# Nanobody substitutions against a Bacillales tetratricopeptide repeat protein

The target is a tetratrico peptide repeat group 5 domain-containing protein from Bacillales.

Target sequence: MNTKSNFRERLNKAIALREDGRAKQDMAILKEARDLLLNMSKDHPDNAEINYQIGIAYDNSGLNNKAIPYYVKSIDQGLSGSDLQRCLFGLKACSAPLSIRIFACGGFST

Starting nanobody (the binder, numbered sequentially): QVQLVESGGGLVQAGGSLRLSCAASGSIGPPLIMGWYRQAPGKQRELVAAIDVLGGTKYADSVKGRFTLSRDNAKNTVYLQMNSLKPEDTAVYYCNVKQGRYYWGQGTQVTVSS

Computed backbone of the complex, before any changes:
């Protein structure tokens, strides 16, 4: 079985589930989508798009503190294009100073 | 692979200014963190300034108010404006970039004569 074909299909399904959960404001559906994405990240640990989607799933659940590390990781892994622009916007929407969080993820002393 | 091209070092009299530049080529998207470290003879390498992808900055206490770090994400380039230079600023300045792993420049000499 072609794992590349299965990857896109699995990711699209997880994204659709997350969008459904967001539209319904249903935390259980959002958790289900997040758990699918977290499971995918085990098979694809260096995939920027998966980490970006995990960040969105946490953000959609109001768990902004948990979203930030995933957003940062996705940028560090080379997130690009419109996903990058949306990720940067989501990070800027945080009320806390982000420099401490970003520098901590990068190994700089806080 | 990210490659770093540093420029702007040199010899300057105390009180003068220099502007360092470091361009990161081969990067996919903007690096998470860009910045500068320095190492004077016989001393350990120390952080001078770092800037994150959103523009948040961190400065060593010894350079606050005199040095200004900025970045251009379209060019993946970081700039260090060094004003009011002192002889103790004399060092080799190394560009440092985080994207996945850390990348280091080869260094550029800054010499401040009294």
């Amino acid at each position: 079985m072609n794992t590349k074909s299965n990857f896109r299909e699995r990711l699209n399904k997880a994204i659709a589930l997350r969008e459904d959960g967001r539209a319904k404001q249903d935390m259980a559906i959002l958790k289900e989508a997040r758990d699918l994405l977290l499971n995918m990240s085990k098979d694809h640990p260096d995939n920027a798009e998966i980490n970006y989607q995990i960040g969105i799933a946490y953000d959609n659940s109001g768990l902004n503190n948990k979203a930030i590390p995933y957003y940062v990781k996705s940028i560090d892994q080379g997130l690009s294009g419109s996903d990058l622009q949306r990720c940067l916007f989501g990070l800027k929407a945080c009320s806390a100073p982000l420099s401490i969080r970003i520098f901590a993820c990068g190994g700089f002393s806080t | 692979q990210v490659q770093l091209v540093e420029s702007g070092g040199g010899l300057v009299q105390a009180g003068g200014s220099l502007r360092l530049s470091c361009a990161a080529s081969g990067s996919i998207g903007p690096p998470l963190i860009m910045g500068w470290y320095r190492q004077a003879p016989g001393k350990q390498r120390e952080l001078v300034a770092a800037i994150d992808v959103l523009g948040g900055t961190k400065y060593a206490d010894s350079v606050k108010g005199r040095f200004t770090l900025s970045r251009d994400n379209a060019k993946n380039t970081v700039y260090l404006q060094m004003n009011s230079l002192k002889p103790e600023d004399t060092a080799v300045y190394y560009c440092n970039v985080k994207q996945g792993r850390y990348y280091w420049g080869q260094g550029t000499q800054v010499t401040v004569s009294s």

All structures and binding effects here are computed predictions, not measurements.

## Around target I102 and F103

The first design is G29R/K58S. Binder G29 grazes target L79, and binder K58 rests on target F103. Checked in silico, the pair looks like a large downgrade. No reliable pose emerges, so the cause is unclear.

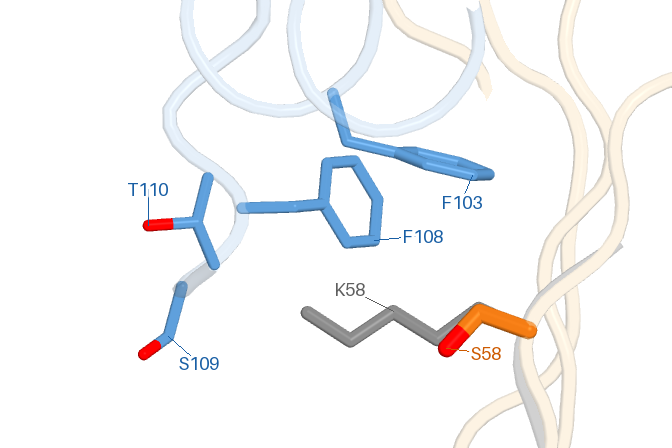
K58S overlaid on the earlier pose near target F103 and F108, with the old side chain gray, the new one orange and target residues blue. The close-ups each come from a single predicted structure, whose polar contacts are dashed; a bond that most other predictions lack is treated as absent in the text.

L32N/I33K replaces CDR1 residues that lie against target V72, I75, D76 and I102 (position 32) and I102, F103 and F108 (position 33). Our screen predicts much weaker binding. The complex cannot be modelled confidently; polar groups probably suit this largely hydrophobic surface poorly.

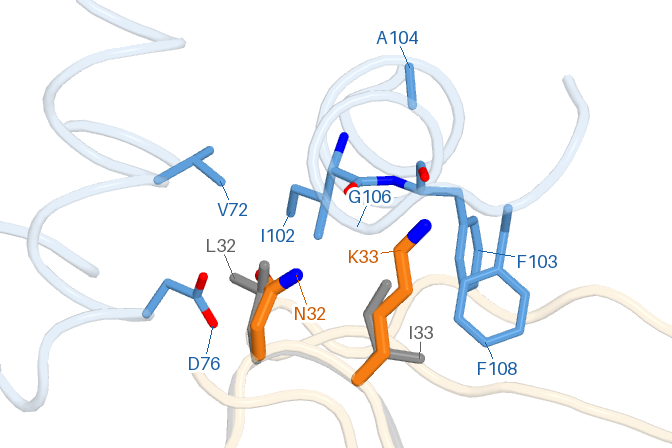
L32N/I33K overlaid on the earlier pose near target V72, I102, F103 and F108.

In Q99R/Y102E, binder Q99 only skims target I75, D76 and G78, while binder Y102 contacts target F108 and hydrogen-bonds to the G106 and G107 backbone. The variant is predicted to bind worse. The arginine remains peripheral and the glutamate finds no stable partner, suggesting that the tyrosine is missed.

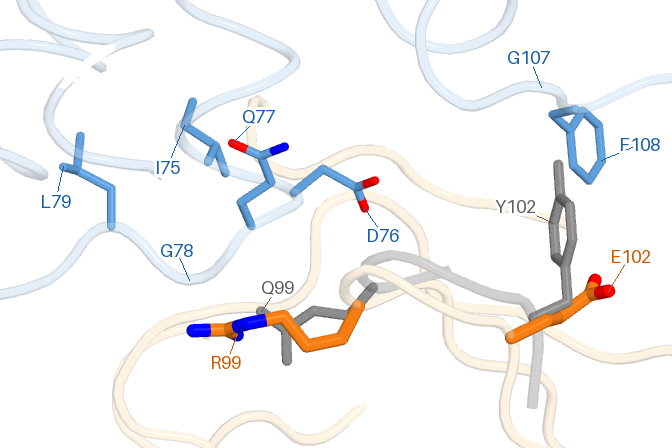
Q99R/Y102E beside target D76, G107 and F108.

I33M/D52T alters binder I33, on target I102, F103 and F108, and binder D52, which touches target I102 and hydrogen-bonds to S99. The predicted outcome is a loss of affinity. Methionine additionally reaches target G106, and threonine reaches F103 but lacks the S99 bond. Losing that polar contact may outweigh the added packing.

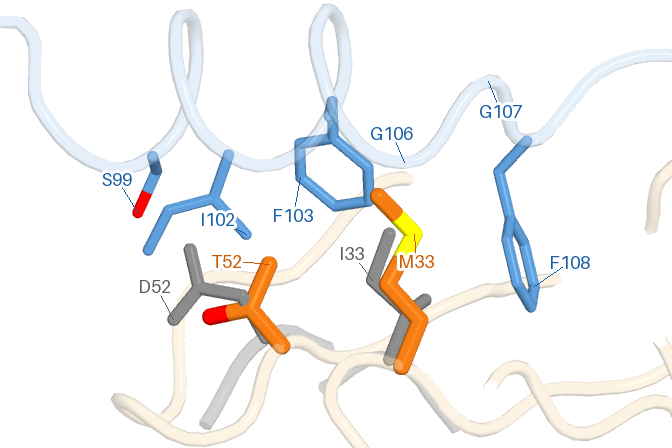
I33M/D52T beside target S99, I102 and F103.

## CDR3 at target D76

G56A/G100Q replaces binder G56, barely in reach of target S99 and F103, and binder G100, whose backbone hydrogen-bonds with target D76. Our calculations indicate a roughly neutral effect on complex formation. Glutamine leans on D76 and keeps a backbone bond to it, though not the bond between backbones; alanine adds little. The surviving bond may suffice.

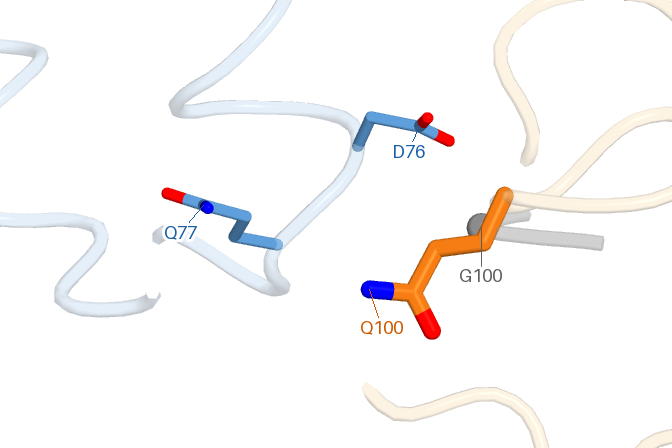
G100Q beside target D76 and Q77.

L32I/G100A changes the same glycine at target D76, along with binder L32 on target V72, I75, D76 and I102. In silico, it looks like a wash. Isoleucine retains the hydrophobic partners and alanine keeps a backbone bond to D76, apparently preserving what matters.

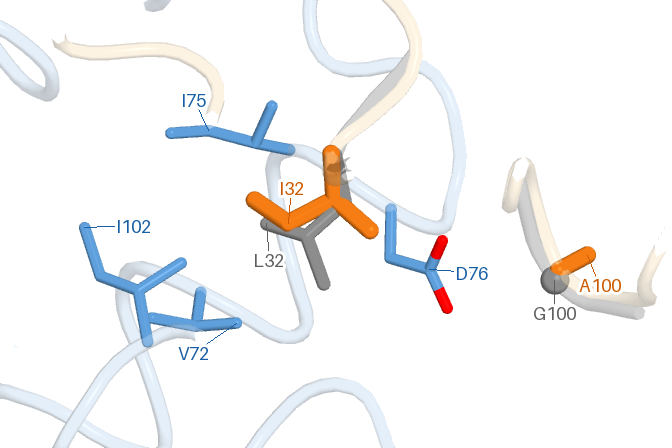
L32I/G100A beside target V72, I75, D76 and I102.

I28V/G100I shortens binder I28, which sits against target G78, and again replaces the glycine bonded to target D76. The screen predicts greatly weakened binding, with no dependable pose. Unlike alanine or glutamine, β-branched isoleucine may strain the loop at position 100, although valine could also contribute.

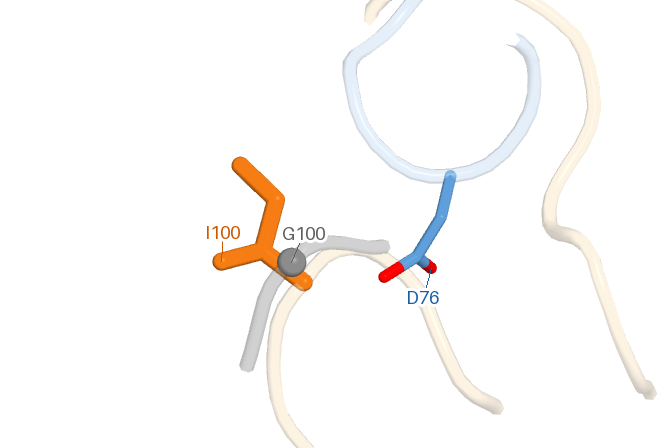
G100I beside target D76.

## CDR2 and its neighbouring loops

A50I/L54K affects binder A50, against target F103 and F108, and binder L54, nestled among target L88, L91, K92, L98 and I102. This variant is predicted to bind far worse and has no convincing pose. Isoleucine may crowd the aromatic rings, while lysine would bring charge among leucines and near another lysine.

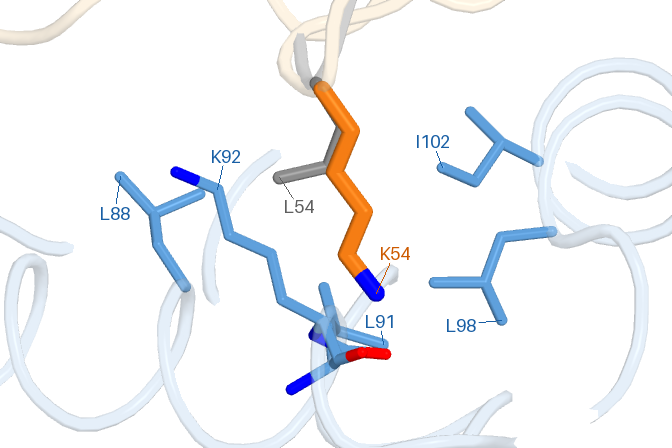
L54K overlaid on the earlier pose near target L88, L91, K92 and I102.

I51F/D52Y places aromatic rings at binder I51, which grazes target F103, and D52, which contacts target S99 and I102. The predicted outcome is a large loss of affinity. No trustworthy complex results, perhaps because CDR2 cannot accommodate such bulk.

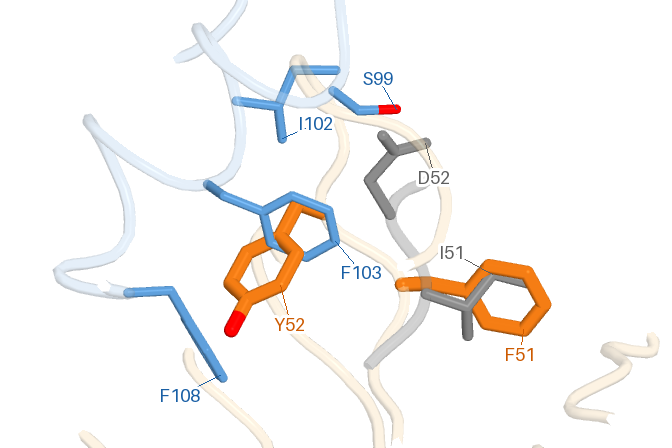
I51F/D52Y overlaid on the earlier pose near target S99, I102 and F103.

In K98R/Q99R, binder K98 forms a salt bridge with target D76 and touches G106, while binder Q99 lies loosely near target D76. Calculations indicate that the pair favors complex formation, and it becomes the running best. Binder R98 keeps the bridge and also packs against D76; binder R99 hydrogen-bonds to the D76 backbone and contacts D76 and Q77. Fuller engagement of this acidic site probably helps. Q99R formed no such bond alongside Y102E, so its role seems context-dependent.

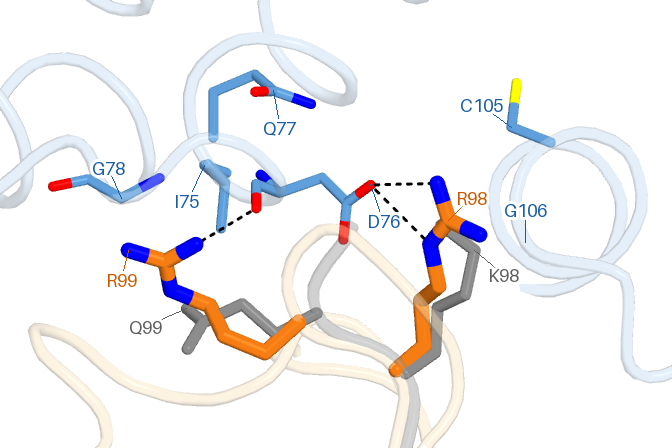
K98R/Q99R beside target D76, Q77 and G106.

P30V/G56S changes binder P30, resting on target L84, and the barely engaged binder G56. Checked in silico, it looks like an upgrade, and both substitutions are carried forward. Valine retains L84, and serine hydrogen-bonds to target R101. New bonds also join the binder T57 backbone to R101 and binder D52 to the target I102 backbone. This network plausibly secures CDR2, though valine may share the credit.

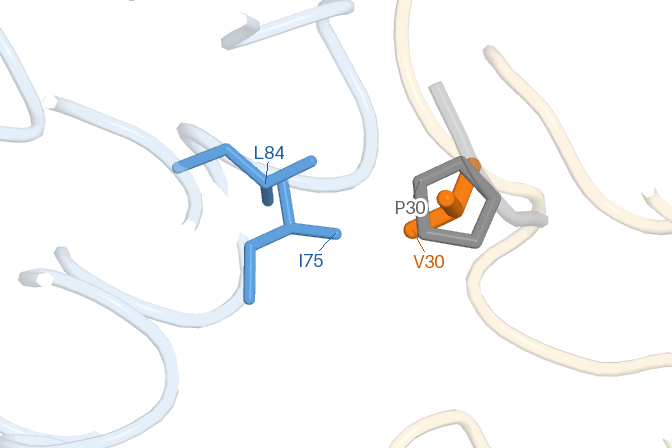
P30V beside target I75 and L84.

I51L/L54I swaps isomers at binder I51, marginally touching target F103, and binder L54, now against target L91, K92 and I102. Our screen predicts far weaker binding than for the running best. Both positions keep their partners, but the bonds from binder S56 to target R101 and binder R99 to target D76 disappear. Altered branching may shift the binder, though the contacts hardly explain so large a drop.

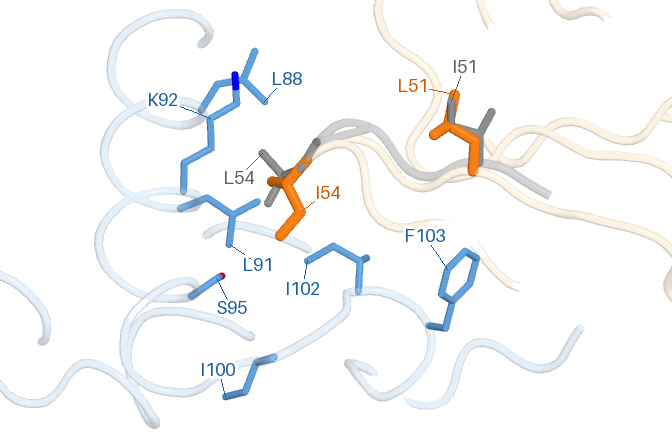
I51L/L54I beside target L91, K92, I102 and F103.

## CDR1 and CDR2 at the target's loops

G29R/S56W replaces binder G29, lightly touching target L79, S80 and L84, and binder S56, bonded to target R101. The variant is predicted to bind much worse, and its pose is uncertain. Tryptophan removes the serine hydroxyl and adds bulk, but G29R, shared with an earlier steep decline, is also suspect.

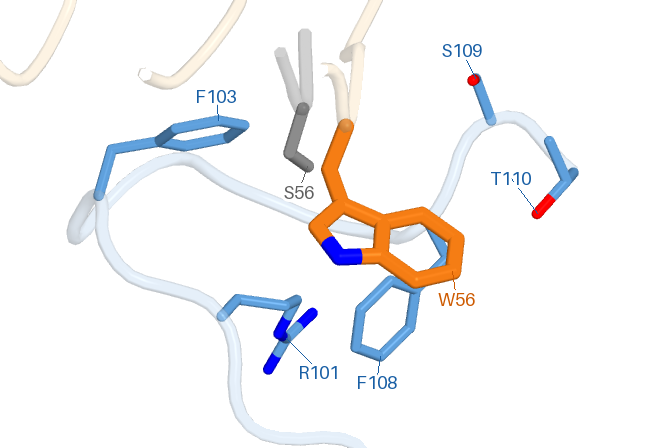
S56W overlaid on the earlier pose near target R101, F103 and F108.

G29A/D52S changes that glycine beside target L79 and also binder D52, which contacts target I102 and F103 and bonds to the I102 backbone. The predicted outcome is a sharp loss of affinity. Alanine meets target G78; serine keeps the packing without the bond. CDR1 may need glycine's flexibility, or position 52 an acidic group.

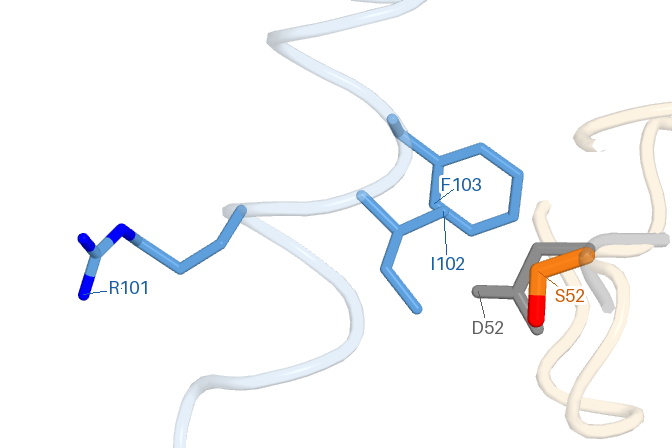
D52S beside target R101, I102 and F103.

I28S/L32N alters binder I28, now only brushing target G78 and S80, and binder L32, against target V72, I75, D76, I102 and F108. Calculations indicate that it disfavors complex formation. Serine bonds to the G78 backbone, and asparagine to D76 and the V72 backbone, but position 32 loses I102 and F108. The new hydrogen bonds apparently cannot repay the lost hydrophobic contact.

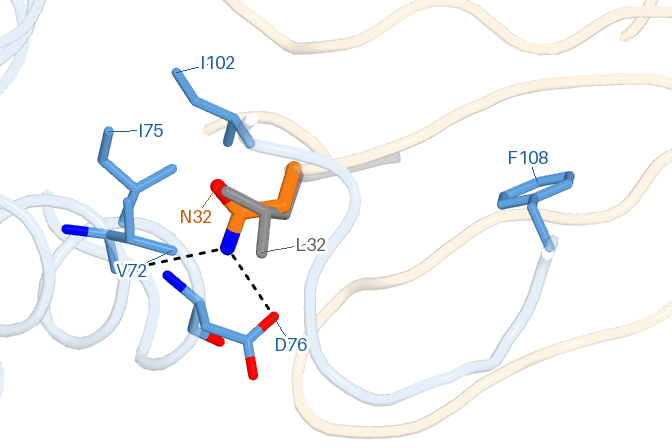
L32N beside target V72, D76, I102 and F108.

I28T/D52E revisits binder I28, near target G78, and binder D52, on target I102 and F103. In silico, it looks like an upgrade and becomes the running best. Threonine hydrogen-bonds to the G78 backbone, which may anchor CDR1. Glutamate preserves the charge and packing but not the I102 backbone bond, so that bond seems dispensable. Neither substitution is tested alone.

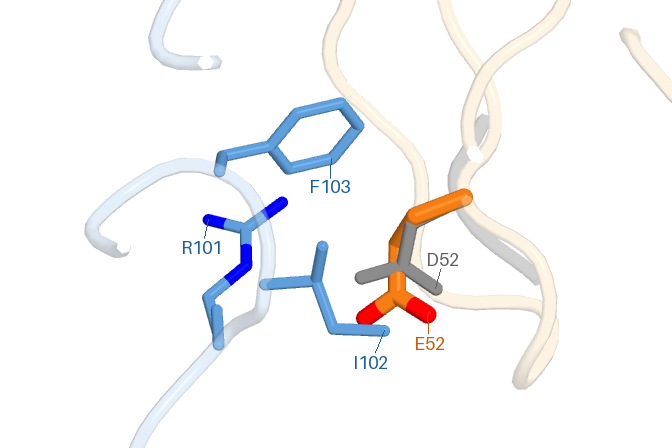
D52E beside target R101, I102 and F103.

## The interface as a whole

The best design overall carries I28T/P30V/D52E/G56S/K98R/Q99R. It has a confident modelled interface and is predicted to bind far better than the start.

Final sequence: QVQLVESGGGLVQAGGSLRLSCAASGSTGVPLIMGWYRQAPGKQRELVAAIEVLGSTKYADSVKGRFTLSRDNAKNTVYLQMNSLKPEDTAVYYCNVRRGRYYWGQGTQVTVSS

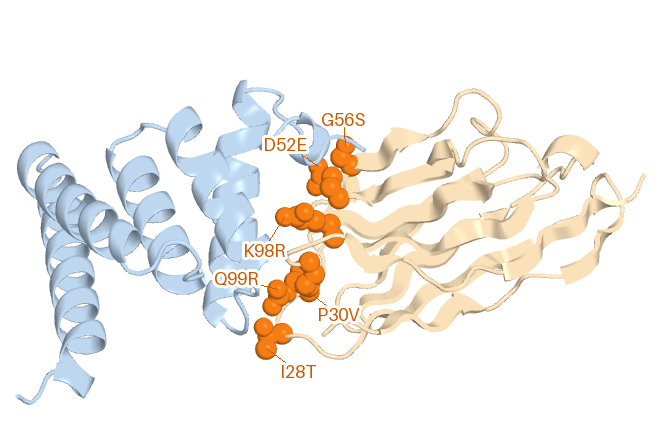
The final complex, with the target pale blue, the binder pale orange and substituted side chains as orange spheres.

The predictions favor a hydrophobic centre with polar anchors around it. On the binder, the centre comprises leucine or isoleucine at 32, I33, A50, V53 and L54, covering target V72, I75, L88, L91, I102, F103 and F108, with binder V30 on target L84. The favored anchors are arginines at 98 and 99 and the backbone at 100 for target D76, serine at 56 for target R101, and threonine at 28 for target G78. Binder position 52 fares best when acidic.

Because substitutions come in pairs, the cautions are inferences. The predictions argue against polar or charged residues at binder positions 32, 33 and 54, bulk at 50 and 56, isoleucine at 54 or 100, and replacing binder G29, I51 or Y102.